Engineer: Which surface of the target does the binder cover?

Analyst: A mostly helical patch on a bacterial metalloregulator of the ArsR/SmtB transcription factor family. Everything said here about structures and binding comes from computed predictions, not measurements.

Engineer: The target sequence is: MEDSTGIDAAAMVAHRGEASGLLKTLANEKRLVICCLLLGGDHTVAELNGALDLSQSALSQHLAVLREADVVRCHRVGQHVRYTLASGPALAVIRALHASFCSP

The starting nanobody, numbered sequentially along its chain, is: QVQLVESGGGLVQAGGTLKLSCAASGSISSIFYMAWYRQAPGKQRELVASILSDRYIFYADSVKGRFTISKDNAENTLYLRMNSLKPEDTAVYYCKAVSVLDGETYEYWGQGTQVTVSS

Backbone model:
Amino acid sequence: MEDSTGIDAAAMVAHRGEASGLLKTLANEKRLVICCLLLGGDHTVAELNGALDLSQSALSQHLAVLREADVVRCHRVGQHVRYTLASGPALAVIRALHASFCSP
Amino acid sequence: QVQLVESGGGLVQAGGTLKLSCAASGSISSIFYMAWYRQAPGKQRELVASILSDRYIFYADSVKGRFTISKDNAENTLYLRMNSLKPEDTAVYYCKAVSVLDGETYEYWGQGTQVTVSS
Repeated sequence: MEDSTGIDAAAMVAHRGEASGLLKTLANEKRLVICCLLLGGDHTVAELNGALDLSQSALSQHLAVLREADVVRCHRVGQHVRYTLASGPALAVIRALHASFCSP
Repeated sequence: QVQLVESGGGLVQAGGTLKLSCAASGSISSIFYMAWYRQAPGKQRELVASILSDRYIFYADSVKGRFTISKDNAENTLYLRMNSLKPEDTAVYYCKAVSVLDGETYEYWGQGTQVTVSS
């Protein structure tokens, strides 16, 4: 059942745990910055760490949280691990936040 | 819809200084990420420096302390000031911009500007 916005309220209630978990994962200033960096292109851990004032362990913990929530994915390129945003609901939320706060 | 034009490259002796410019035009208000990449002959393109939302700055280890990225919002121009240049900095330097518009992400690249550092 959808209204004029394309929102199916019954489906959202059915998935409320997953949706809430995603929002909690994104409700962190450092993780939002990580996501915005990855919206700019894939990055190695070293590139992410160099852009953020975080210890390596703090960055690793944030990346683990993001991976577990399927917000980011990683893959090996040679000897380096590169991170990307996962396609799916997290990406849509990140883009919506950008549209709301960063558009003129 | 966004055009990026690099300039300021050239031939310089080791230890020298260059300032690269990247002029952005078109639908630029939605740009949130700008970066400099470089590609040396036979190598993959690599990130040199970036600026996210005029606030979060990254430098590759090979250039940290020597290069400075900056942006002039009035002129919509991204800069890379390169001091203490080394022959290893020889490459084509590319400007990148990323925007989000109508829920979609767009990447834009300039044509590149050659930097040659002689020993």

How do they meet?

Analyst: The binder's CDR2 covers target V33, C36, L37, E47, G50 and A51, with framework L47 also against E47. CDR1 and CDR3 share target L39, G40 and H98, while CDR1 hydrogen-bonds to H43 and CDR3 to R95. Each variant is compared with the parent sequence, meaning the best design so far.

Engineer: Take F32I in CDR1 with I57Y in CDR2. Better binder, worse binder, or equivalent?

Analyst: A far worse binder, as predicted. In the parent, F32 lies against target L39 and H98, while I57 only grazes G50 and A51. The variant finds no reliable placement. Losing a flat ring or adding a bulky one could be responsible, and the pair can't be separated.

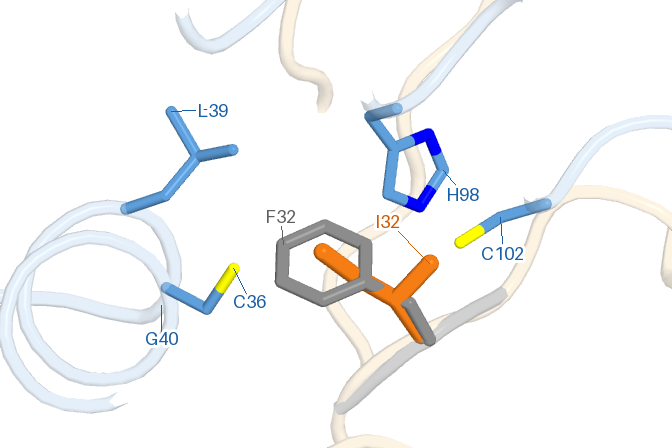
F32I beside target C36, L39, G40, H98 and C102, with the old side chain gray, the new one orange and the target blue. In every panel, a dashed line is a polar contact in that particular model; a bond that most other predictions lack is treated as absent in the text.

Engineer: If we introduce F32Y, Y56D and G103T, should we expect improvement?

Analyst: No, expect a steep decline, with no convincing complex. F32 gains a hydroxyl, and CDR2's Y56 trades its contact with target V33 for a charge poorly suited to a nonpolar neighbor. CDR3's G103, whose backbone hydrogen-bonds to target R95, loses flexibility. Any of these could matter.

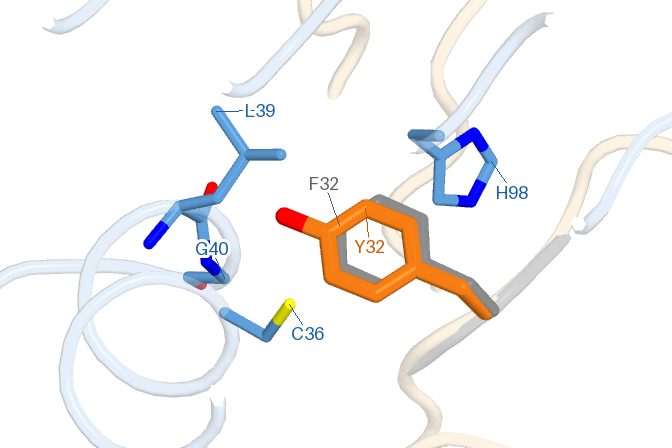
F32Y with target C36, L39, G40 and H98.

Engineer: Do I57V, G103H and E104S reduce the hold on the target?

Analyst: No, the predicted hold is about the same, so the parent stays. V57 still skims target G50 and A51, H103 keeps the backbone bond to R95, and S104, like the glutamate, only brushes R95. Binder Y33 adds packing against target H43. A backbone bond needs no particular side chain, which may explain why histidine is tolerated.

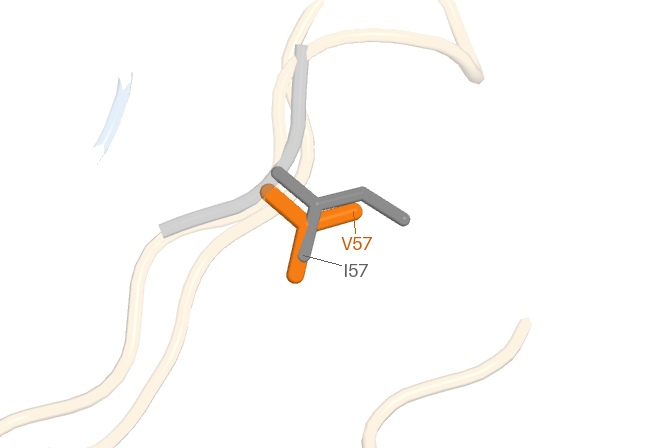
I57V, with no target residue close enough to draw.

Engineer: True or false: Y33E, in CDR1, weakens binding.

Analyst: True, predicted binding is far weaker. Y33 rests on target G40 and hydrogen-bonds to H43, and with glutamate no dependable pose emerges. Glutamate can accept hydrogen bonds, but it probably can't replace a broad ring lying over the backbone that glycine leaves exposed.

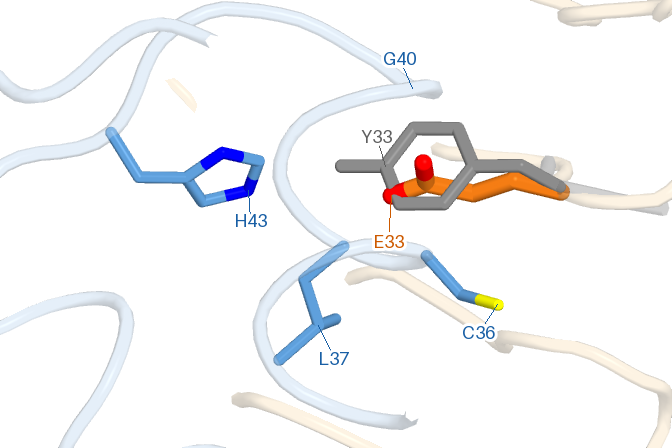
Y33E with target C36, L37, G40 and H43.

Engineer: Suppose I57Q is present. Does this become a poorer binder?

Analyst: Yes, a much poorer one in the model, which can't place it confidently. The faint contact of I57 with target G50 and A51 doesn't explain that. Since valine is tolerated, a branched nonpolar side chain here may support CDR2's shape.

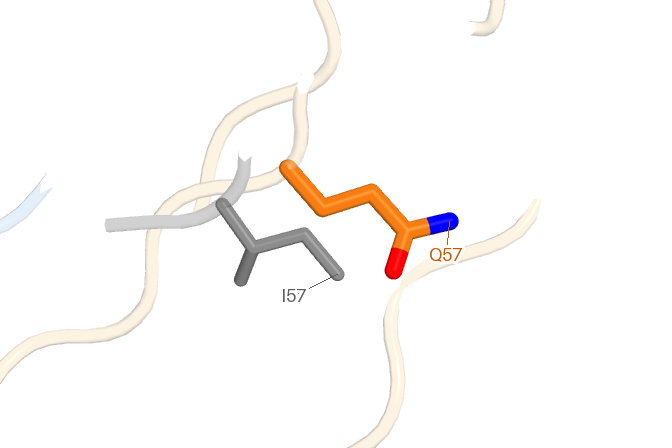
I57Q, with no target residue near enough to show.

Engineer: How do S30E, L52V and V98I fare together: better, worse or equivalent?

Analyst: Far worse, by prediction, with no settled pose. Binder S30 in CDR1 is marginal to target H98, binder L52 in CDR2 presses on C36 and L37, and V98 in CDR3 sits on G40. Valine might fall short at 52, or isoleucine might crowd G40, but the new charge can't be ruled out.

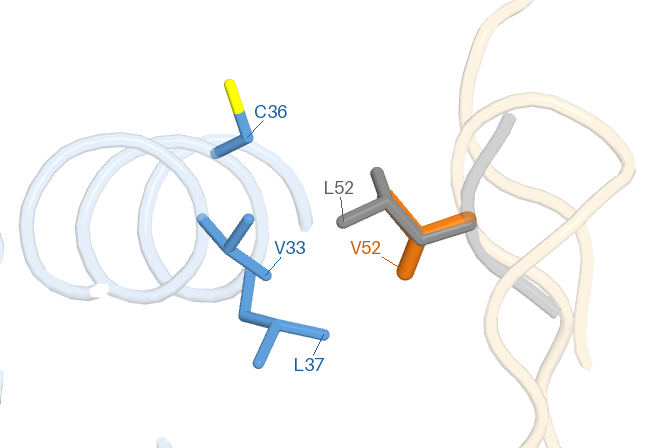
Binder L52V with target V33, C36 and L37.

Engineer: Should we expect improvement from F58Y in CDR2?

Analyst: Yes, improvement is expected, and this becomes the parent sequence. Tyrosine covers target E47, G50 and A51 just as phenylalanine does. Its hydroxyl may suit that partly polar edge, though no new hydrogen bond appears. Binder Y33 gains packing on target H43, but that also occurs in the neutral variant, so the contacts don't fully explain the gain.

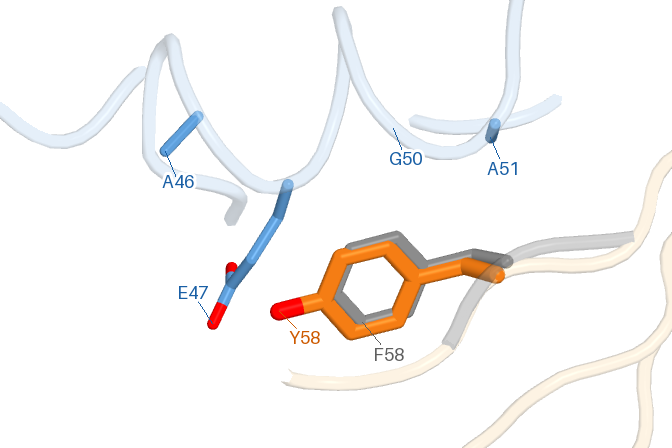
F58Y with target A46, E47, G50 and A51.

Engineer: Do F32I, L52R and V100Y loosen the binder's hold?

Analyst: Yes, the modelled hold is greatly reduced, and the docking becomes uncertain. In this parent, F32 touches target L39, G40 and H98, and CDR3's V100 touches H98, so both mutations reshape neighboring contacts. Arginine at binder position 52 also brings charge toward the hydrophobic C36 and L37 of the target. That looks unfavorable, but it isn't tested alone.

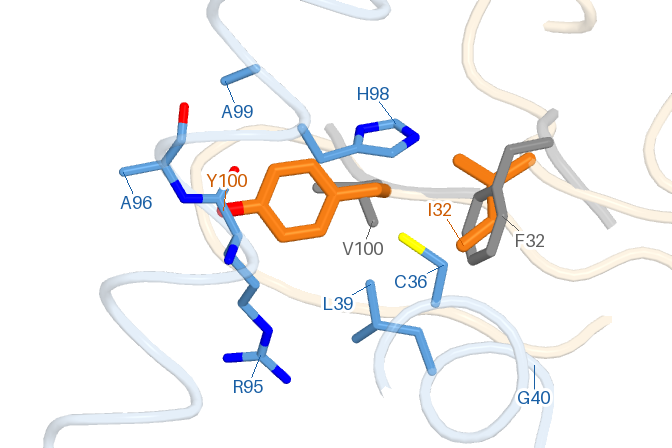
F32I and V100Y with target C36, L39, G40, R95, A96, H98 and A99.

Engineer: True or false: Y58R with G103N makes a weaker binder.

Analyst: True, a far weaker one is predicted, lacking a credible pose. Arginine could in principle pair with target E47, but it gives up the ring spread over G50 and A51. G103 now only grazes target R95, so I suspect the lost ring, although asparagine may contribute.

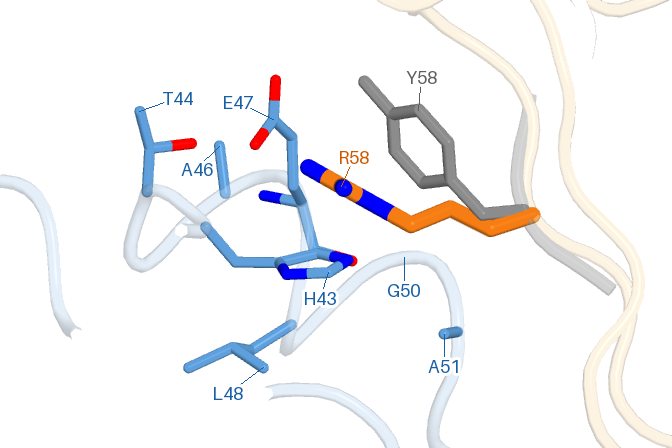
Y58R with nearby target residues including H43, E47, G50 and A51.

Engineer: With F32W alone, would the binder be poorer?

Analyst: Yes, the prediction is much poorer, and no trustworthy complex forms. Tryptophan keeps the aromatic character, but may be too large for the space phenylalanine occupies against target L39, G40 and H98.

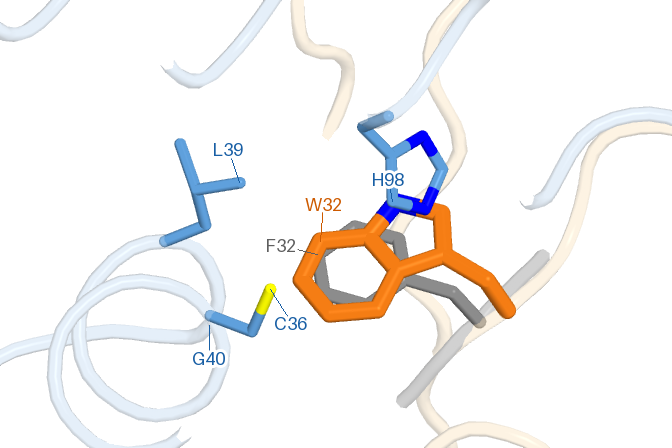
F32W with target C36, L39, G40 and H98.

Engineer: Evaluate Y33I, Y56L and G103R: better, worse or equivalent?

Analyst: Far worse in the computation, with the binder's position unresolved. Isoleucine can't make Y33's hydrogen bond to target H43, and leucine removes the Y56 ring from target V33 and L52. Arginine at 103 adds positive charge near target R95. All are plausible costs, and none is isolated.

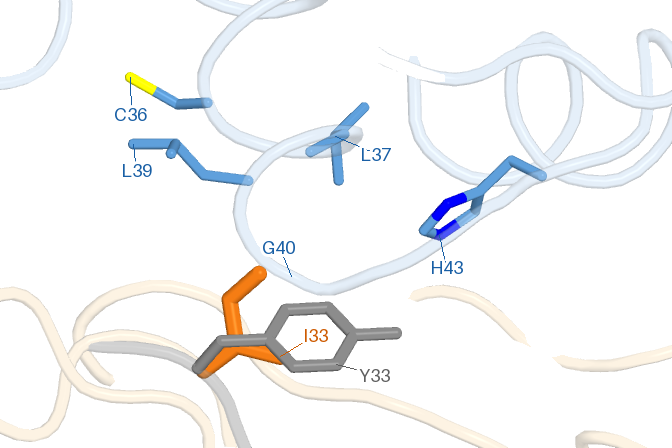
Y33I with target C36, L37, L39, G40 and H43.

Engineer: If we introduce F32L with CDR3's T105S, should binding improve?

Analyst: No, expect a large decline and no secure pose. Serine keeps a hydroxyl like that of T105, which hydrogen-bonds to target R95, so it looks the milder change. Leucine may fit target L39, G40 and H98 less well than the flat ring, but the blame remains uncertain.

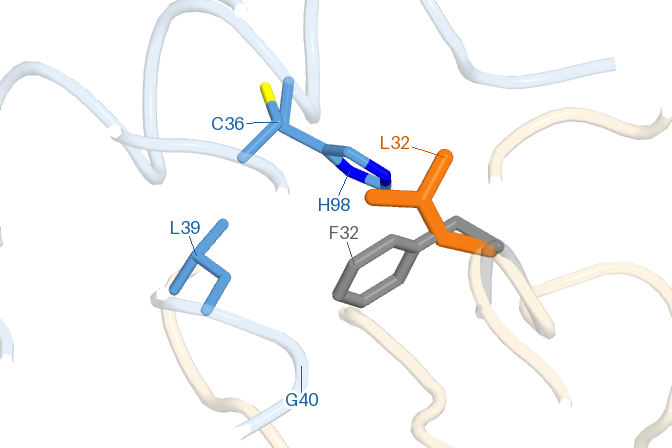
F32L with target C36, L39, G40 and H98.

Engineer: Does Y33S reduce the hold?

Analyst: Yes, the predicted hold drops sharply, leaving no well-defined complex. Serine has a hydroxyl, but is probably too short to cover target G40 and reach H43. Together with the glutamate result, this suggests the site needs tyrosine's ring and reach as well as its polarity.

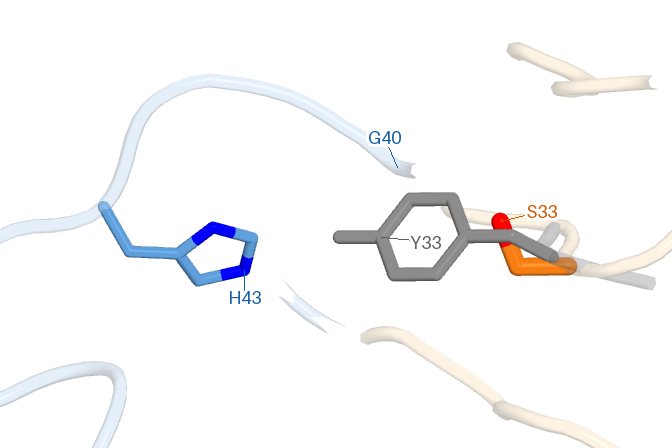
Y33S with target G40 and H43.

Engineer: True or false: F32T with V98T weakens the binder.

Analyst: False, it is predicted to bind more strongly, and it becomes the parent sequence. T32 gives up phenylalanine's contacts with target L39 and G40. Instead it hydrogen-bonds to H98 and the backbone of C102, and nestles against H98, C102 and S103. T98, similar in shape to valine, stays on target G40 and adds a hydrogen bond to its backbone. In CDR2, S53 now bonds to the target's C102 backbone and D54 meets P104.

A small polar residue at 32 may let the target's C-terminal tail approach and offer it hydrogen bonds, which the nonpolar and aromatic replacements seemingly don't achieve. Still, neither threonine can take the credit alone.

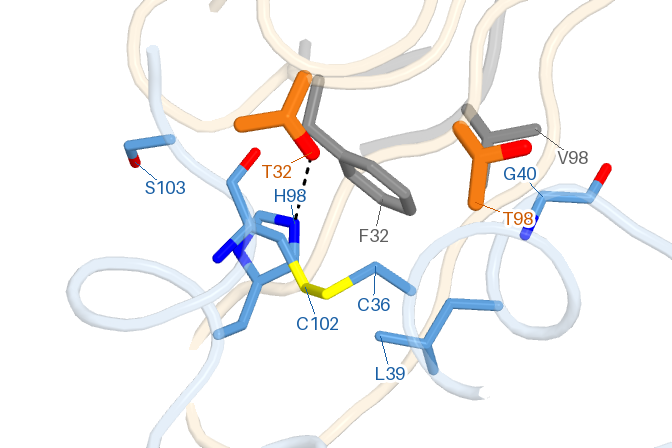
F32T and V98T with target C36, L39, G40, H98, C102 and S103.

Engineer: Suppose E104K is present in CDR3. A poorer binder?

Analyst: Yes, a poorer one is predicted, so the parent stays. Glutamate and lysine both make only glancing contact with target R95, so the contacts don't account for it. Repulsion between lysine and that arginine is plausible, and fits the tolerance of uncharged serine earlier.

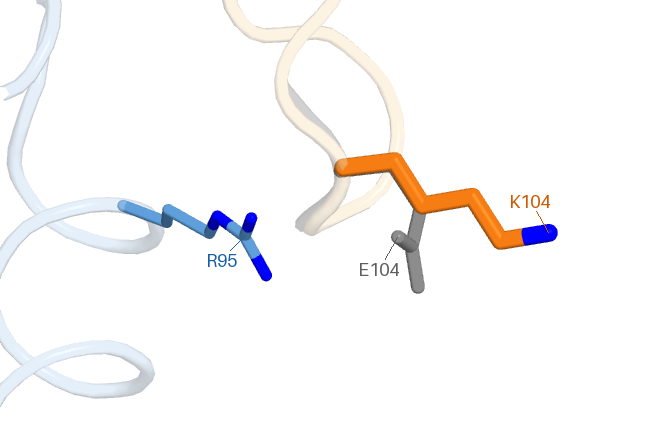
E104K with target R95.

Engineer: And S50L in CDR2 with G103E and E104G: better, worse or equivalent?

Analyst: A better binder is predicted, and these mutations are kept. S50 has no consistent target contact, whereas L50 reaches target L37, extending the hydrophobic contact made by binder L52. Positions 103 and 104 remain peripheral to target R95, which loses its hydrogen bond to binder T105 and gains one to the backbone of binder D102. The leucine is an appealing explanation, but the rearranged CDR3 contacts may also matter.

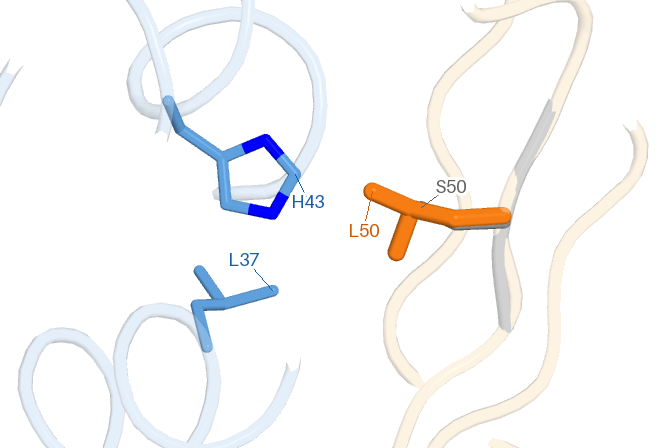
S50L with target L37 and H43.

Engineer: Which design is best overall?

Analyst: That one, carrying F32T, S50L, F58Y, V98T, G103E and E104G. It has a confidently modelled interface and is predicted to bind far better than the start: QVQLVESGGGLVQAGGTLKLSCAASGSISSITYMAWYRQAPGKQRELVALILSDRYIYYADSVKGRFTISKDNAENTLYLRMNSLKPEDTAVYYCKATSVLDEGTYEYWGQGTQVTVSS

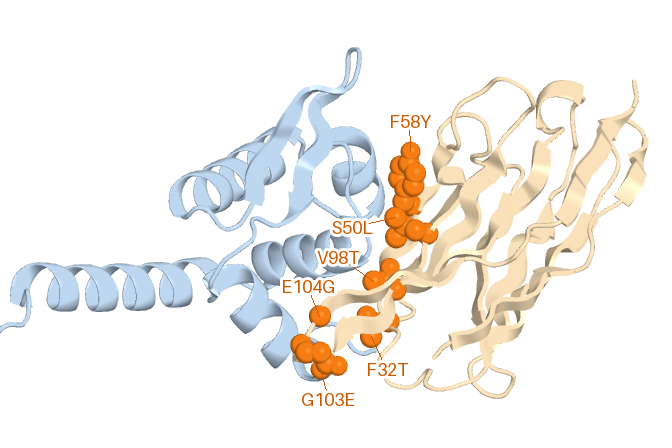
The final complex, with the target pale blue, the binder pale orange and the side chains that differ from the start as orange spheres.

Engineer: So what does this target want from a binder?

Analyst: The predictions favor tyrosine at binder position 33, covering target G40 and bonding to H43, and at 58, across E47, G50 and A51. The best design sets leucines at 50 and 52 against the hydrophobic patch around target L37, with binder Y56 on V33 and V100 on L39, R95 and H98, though none of these is tested singly.

They also favor small hydrogen-bonding side chains where the target exposes backbone. Threonines at 32 and 98, supported as a pair, engage target H98, C102 and G40, alongside the bonds from binder S53 to C102 and K96 to G40.

They argue against tryptophan at 32, glutamate or serine at 33, glutamine at 57 and lysine at 104, near target R95. Other hydrophobic or aromatic swaps at 32, and charges at 52, 56 or 58, also look risky, but that evidence comes only from combined mutations.